Student: The target is a DUF3562 domain-containing protein from Mycobacteriales: MAEQTVLAEVERRLIQEFPGVTLADVDAAVRKAHARFDASPIRDFVPLFVEKHARSHLAQHHMATSA

The starting binder is a nanobody: EVQLVESGGGVVQPGGSLRLSCAASGFTLSDYLMYWYRQAAGIERELIASILKDGRTYYVDSVKGRFTISRDNSENTMYLQMNSLRAEDTGLYYCAKDKDVLDDLPNSGAGLADVWGQGTLVTVSS

This is the structural model for those sequences.
Amino acid sequence: MAEQTVLAEVERRLIQEFPGVTLADVDAAVRKAHARFDASPIRDFVPLFVEKHARSHLAQHHMATSA
Amino acid sequence: EVQLVESGGGVVQPGGSLRLSCAASGFTLSDYLMYWYRQAAGIERELIASILKDGRTYYVDSVKGRFTISRDNSENTMYLQMNSLRAEDTGLYYCAKDKDVLDDLPNSGAGLADVWGQGTLVTVSS
């Protein structure tokens, strides 16, 4: 319950933060980042790390498209 | 120079409270994701709490409802309020600054941070 709810908030924040990036690209970045932690036994920090990894990927993608 | 200095550790009875401080220098604490870790004897450091740049917090299940992370940006200091302390909370407590790069899995937590304090000892004993 809490993990998926927090992940939905992460996705909403990233969409707002990167208005030049499509919803599909944000969703893909979040899902890719989340998959990295599928085996993690400590679930309480998963949304934090998903947000960190997804933001980093989107920032790099955004910078690459602007060059 | 980037430094973190923990303080506030001590000896306390079960059920007691302590407030740890983490004073940062050389960087603005609120610009980074910050962590609290603890390490009991013979065990790897455990990530127990974090505070994001925007102030949202996360906790490991074993401390939820008992520990509260906060910060005072005017003093460039992060805090860990520890209530309802238990014997299993005994250990060396570290604050740490996120290294702000993509990295490996967070299982141990040690690879997440690039700056650590020296630690402050918390002993919960009757």

How does it sit, numbering each chain sequentially?

Tutor: All structures and outcomes here are computed, not measured. The binder's L33, L47, L52 and Y58 cover a hydrophobic patch around target F45 and L48, while its CDR3 loop reaches target F37, F49 and H53. Binder R56, K64 and D98 form salt bridges with target E51, D44 and K52, respectively.

Student: Would the binder's Y58I variant bind better or worse than the start?

Tutor: About the same, by prediction, so the start remains the running best. This CDR2 tyrosine lies against target V6, F45, P47 and L48. Isoleucine loses V6 and P47 but meets target D44. Binder L105 also settles against target I42 and F45, which may compensate.

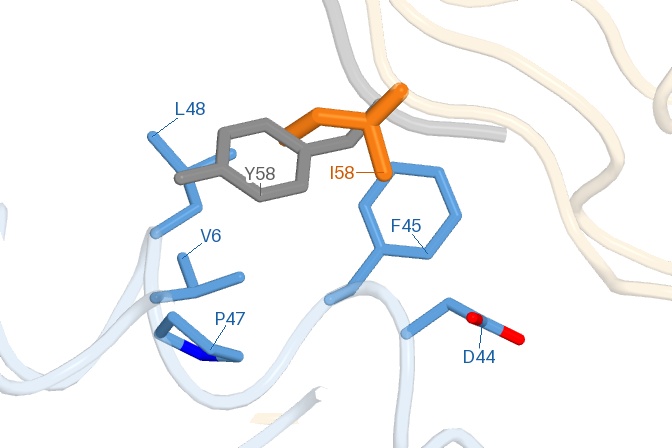
Y58I beside target V6, F45, P47 and L48, with the old side chain gray, the new one orange and target residues blue. Here and below, any dashes link polar atoms that lie close in one sampled model; the text counts only contacts that most of the models share.

Student: Where does L33Q land relative to the running best?

Tutor: Below it in predicted binding. In CDR1, leucine rests against target L48, and polar glutamine probably suits that greasy neighbor less well. The variant cannot be placed reliably, so its contacts are unknown.

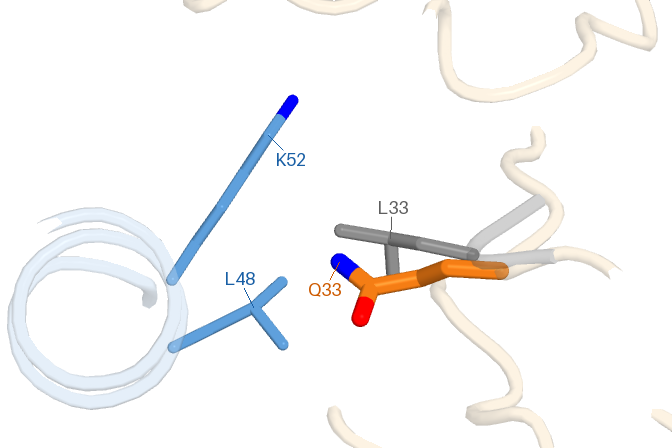
L33Q near target L48 and K52.

Student: Does D103N with P106S hurt or help?

Tutor: Neither, as modelled. In CDR3, D103 only grazes target H53, while P106 contacts target F37 and F49. Neither replacement keeps a steady contact, suggesting that these interactions contribute little here.

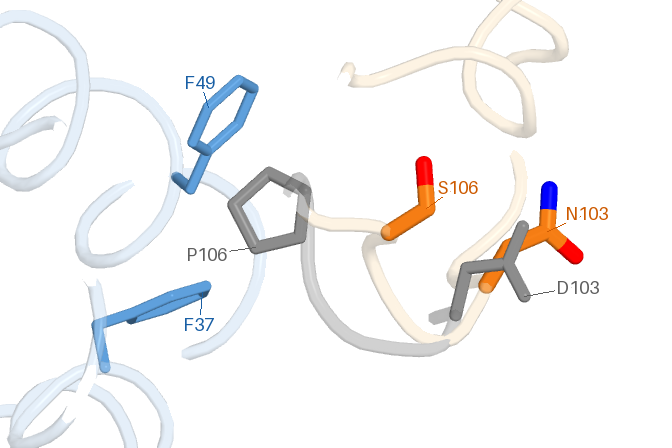
D103N and P106S with target F37 and F49.

Student: Would Y58M bind better or worse?

Tutor: Worse, the prediction says, with no dependable pose. Methionine is hydrophobic, but its flexible chain may be a poor substitute for a flat ring against target F45, P47 and L48.

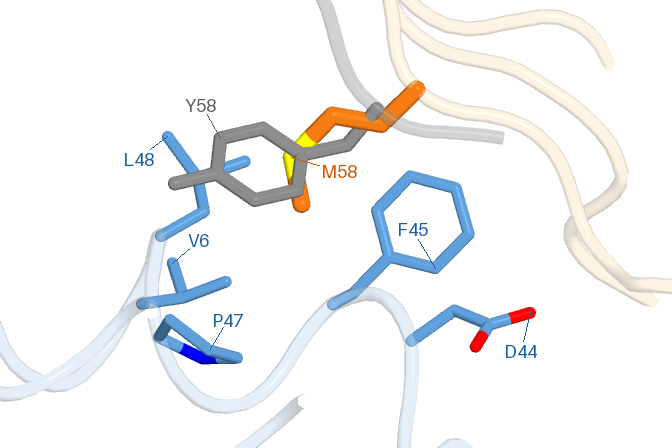
Y58M among target V6, D44, F45, P47 and L48.

Student: Where does S50F with Y59L land?

Tutor: Far below the running best, as computed. Both CDR2 residues originally just brush the target around F45. Phenylalanine might crowd the interface, but the pose is uncertain and neither swap is tested alone.

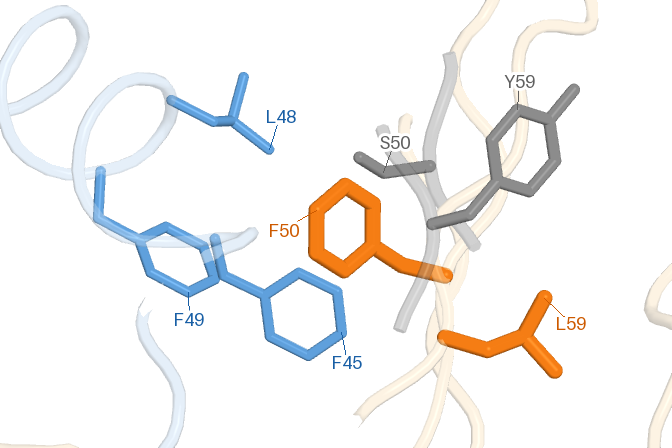
S50F and Y59L near target F45, L48 and F49.

Student: Does L105P hurt or help?

Tutor: It helps predicted binding and joins the running best. The contacts don't explain why: leucine skims target F37, and proline has no steady partner in this variant. Its restricted backbone may hold CDR3 in a useful shape.

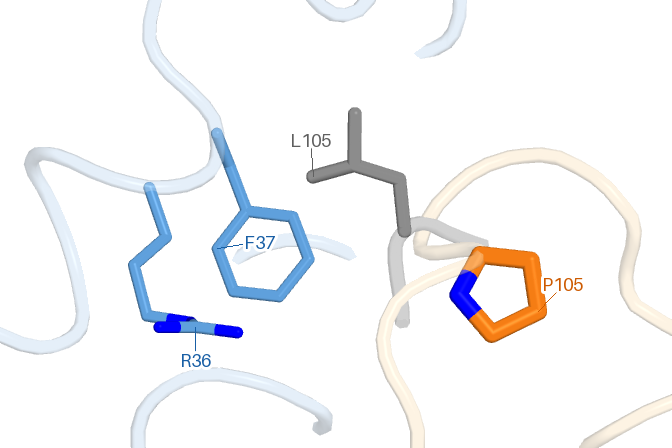
L105P beside target R36 and F37.

Student: On that background, would Y58N with D104T bind better or worse?

Tutor: Far worse, by prediction, and it has no reliable pose. The swaps remove both the ring covering the hydrophobic patch and a CDR3 charge that pairs with target R36. Either loss could matter.

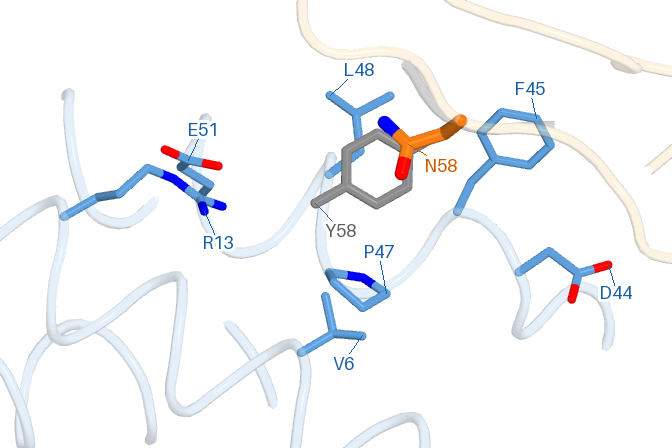
Y58N with target V6, F45, P47, L48 and their neighbors.

Student: Where does R56I land?

Tutor: Below the running best, as modelled. This CDR2 arginine sits near the target's positive R13 and R55, yet it packs against R13 and pairs with target E51. Isoleucine cannot form that salt bridge, a plausible cost, though its placement is unresolved.

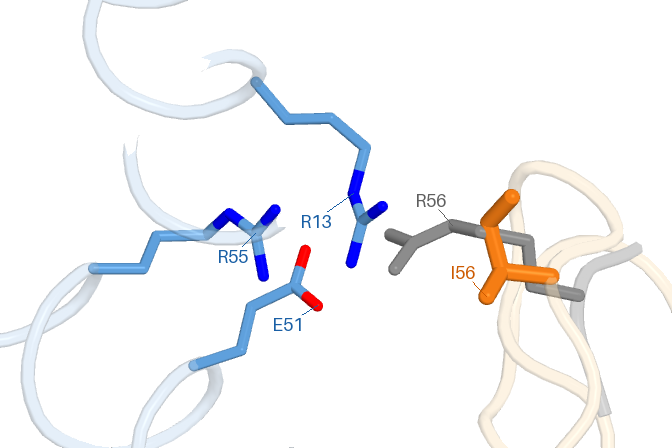
R56I among target R13, E51 and R55.

Student: Does Y58I hurt or help now that the binder carries P105?

Tutor: It hurts predicted binding badly, leaving no trustworthy pose. Earlier, binder L105 made new contacts when the tyrosine went, and proline may be unable to compensate that way. A swap tolerated in one background can be costly in another.

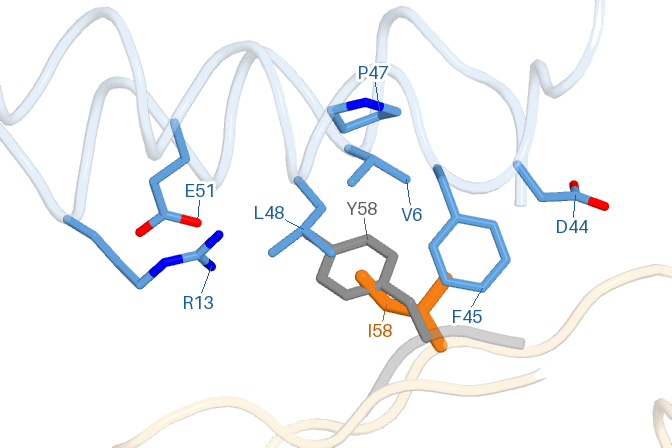
Y58I amid target V6, R13, F45, P47, L48 and E51.

Student: Would L33Y with L52I bind better or worse?

Tutor: Worse, as computed. Both positions still touch target L48, and Y33 adds packing against target K52 and a hydrogen bond to target R55. However, binder Y58 loses target V6 and P47, and binder L102 loses K52, which may outweigh the gains.

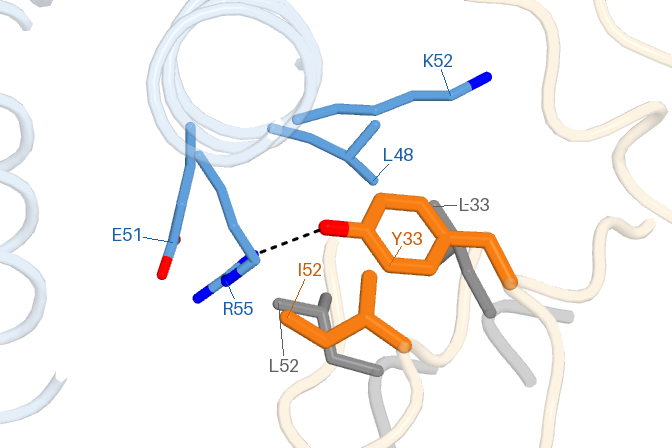
L33Y and L52I near target L48, E51, K52 and R55.

Student: Where does R56Y land?

Tutor: Its predicted binding falls below the running best. Tyrosine still leans on target R13 but gives up the salt bridge to target E51, and binder K64 loses its bridge to target D44. New contacts with E51 from binder L52 and Y58 apparently don't make up for that.

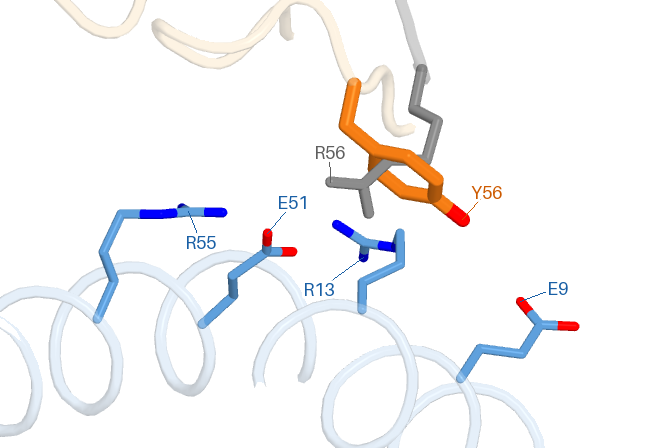
R56Y beside target E9, R13, E51 and R55.

Student: Does L102V with L112Y hurt or help?

Tutor: It helps in the prediction, and both CDR3 swaps carry forward. Valine keeps leucine's contacts with target K52, H53 and S56. Y112 stays on target F49, reaches K52 and hydrogen bonds to H53. Binder Y35 also gains F49, while binder P106 leaves target F37. The new tyrosine's ring and hydroxyl look useful, but the swaps share the credit.

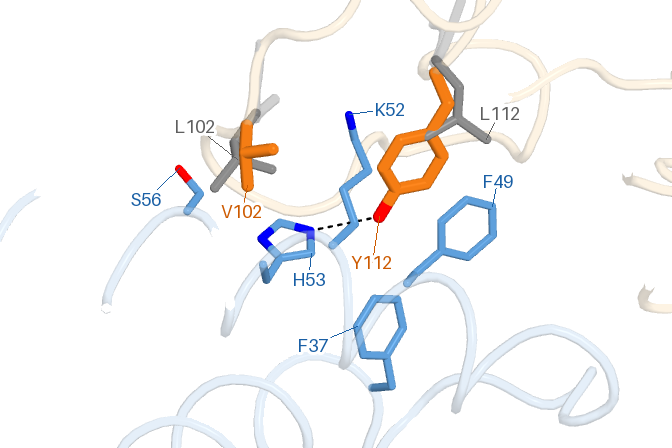
L102V and L112Y with target F37, F49, K52, H53 and S56.

Student: Would L33Y alone bind better or worse than this running best?

Tutor: Worse, as modelled. It keeps target L48 and again adds target K52 and R55, so the contacts don't explain the drop. Touching more of the target need not mean fitting better.

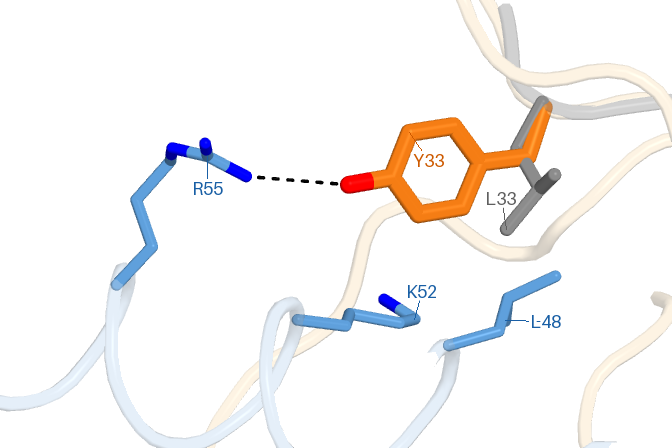
L33Y beside target L48, K52 and R55.

Student: Where does R56E with P105Y land?

Tutor: Below the running best, by prediction. Glutamate forms a salt bridge with target R13 in place of arginine's with target E51. P105 by now touches target R36, and tyrosine extends that to target F37 and H53. Losing the E51 bridge would fit the other swaps at 56, though this pair cannot isolate the cause.

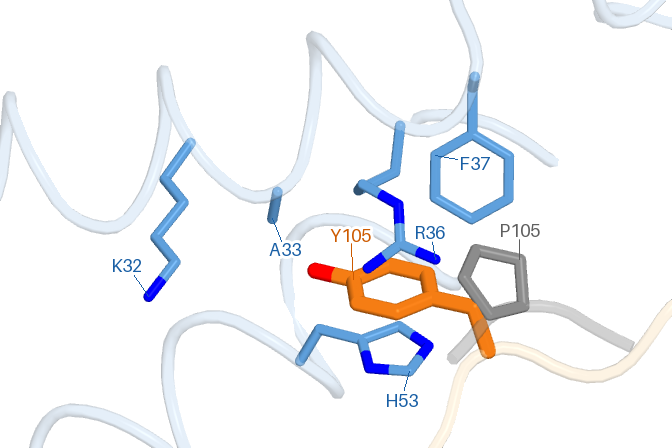
P105Y near target K32, A33, R36, F37 and H53.

Student: Does D98M with P105V hurt or help?

Tutor: It is predicted to hurt greatly, and no pose is convincing. Methionine removes the CDR3 charge that pairs with target K52, while valine replaces the proline against target R36 and may loosen the loop. Their effects cannot be separated.

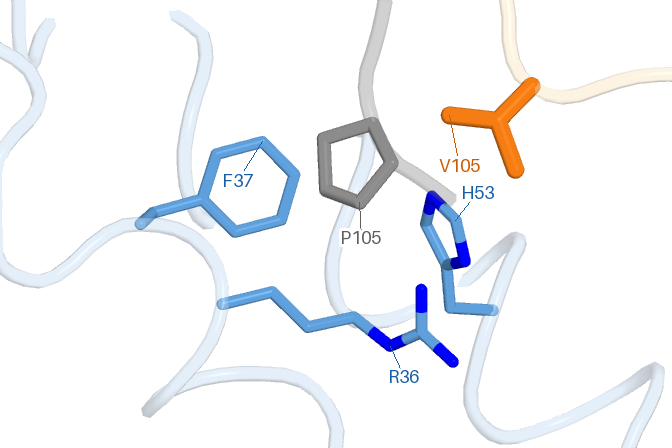
P105V laid onto the earlier design's pose, with target R36, F37 and H53.

Student: Would Y35W bind better or worse?

Tutor: Worse, according to the prediction. This CDR1 tyrosine contacts target F49, and tryptophan keeps that while adding target L48. The contacts give no clear reason, although the larger ring may fit awkwardly.

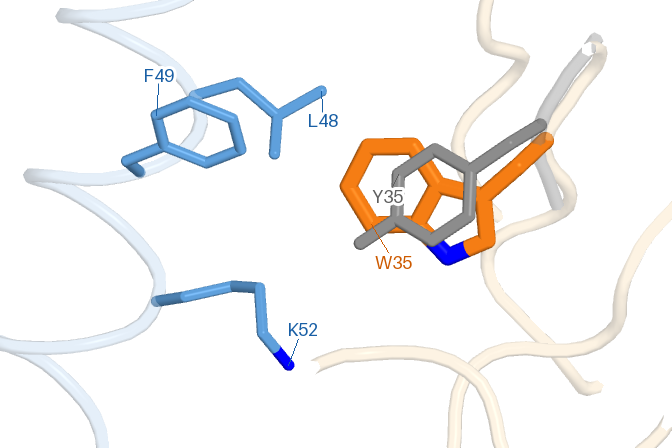
Y35W beside target L48, F49 and K52.

Student: Where does G109F land?

Tutor: Above the running best in predicted binding, so it is kept. This CDR3 glycine makes no lasting contact, whereas phenylalanine nestles against target I42, F45 and F49, probably burying more hydrophobic surface. Binder K99 and D100 also gain backbone hydrogen bonds to target K52, while binder V102 lets go of target S56.

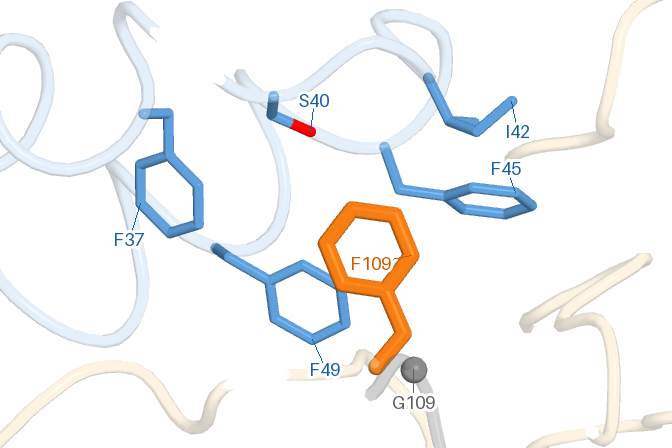
G109F among target F37, S40, I42, F45 and F49.

Student: Which design is best overall?

Tutor: The one carrying L102V, L105P, G109F and L112Y. Its interface is modelled with confidence, and its predicted binding is far better than the start's.

Its sequence is: EVQLVESGGGVVQPGGSLRLSCAASGFTLSDYLMYWYRQAAGIERELIASILKDGRTYYVDSVKGRFTISRDNSENTMYLQMNSLRAEDTGLYYCAKDKDVVDDPPNSFAGYADVWGQGTLVTVSS

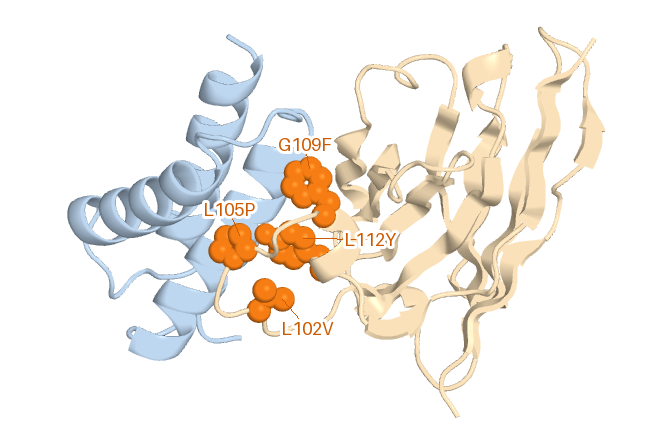
The whole final complex, with the target pale blue, the binder pale orange and side chains that differ from the start as orange spheres.

Student: What does this target want from a binder?

Tutor: The predictions favor hydrophobic cover over target F45, L48 and F49. On the binder, that means leucine at 33, tyrosine at 35 and 58, and phenylalanine at 109, alongside L47 and L52. They also favor proline at 105, perhaps for loop shape, and V102 together with Y112 against target K52 and H53.

Around that patch, the favored design keeps complementary charges: binder R56 with target E51, and binder K64, D98 and D104 with target D44, K52 and R36. Of these, only R56 is tested alone.

The predictions argue against replacing that arginine, removing the ring at 58, putting glutamine or tyrosine at 33, or enlarging 35 to tryptophan. They also disfavor S50F with Y59L, and the paired swaps that remove D98 or D104. Extra bulk looks most useful where it reaches hydrophobic surface from a position with no steady contact, as at 109.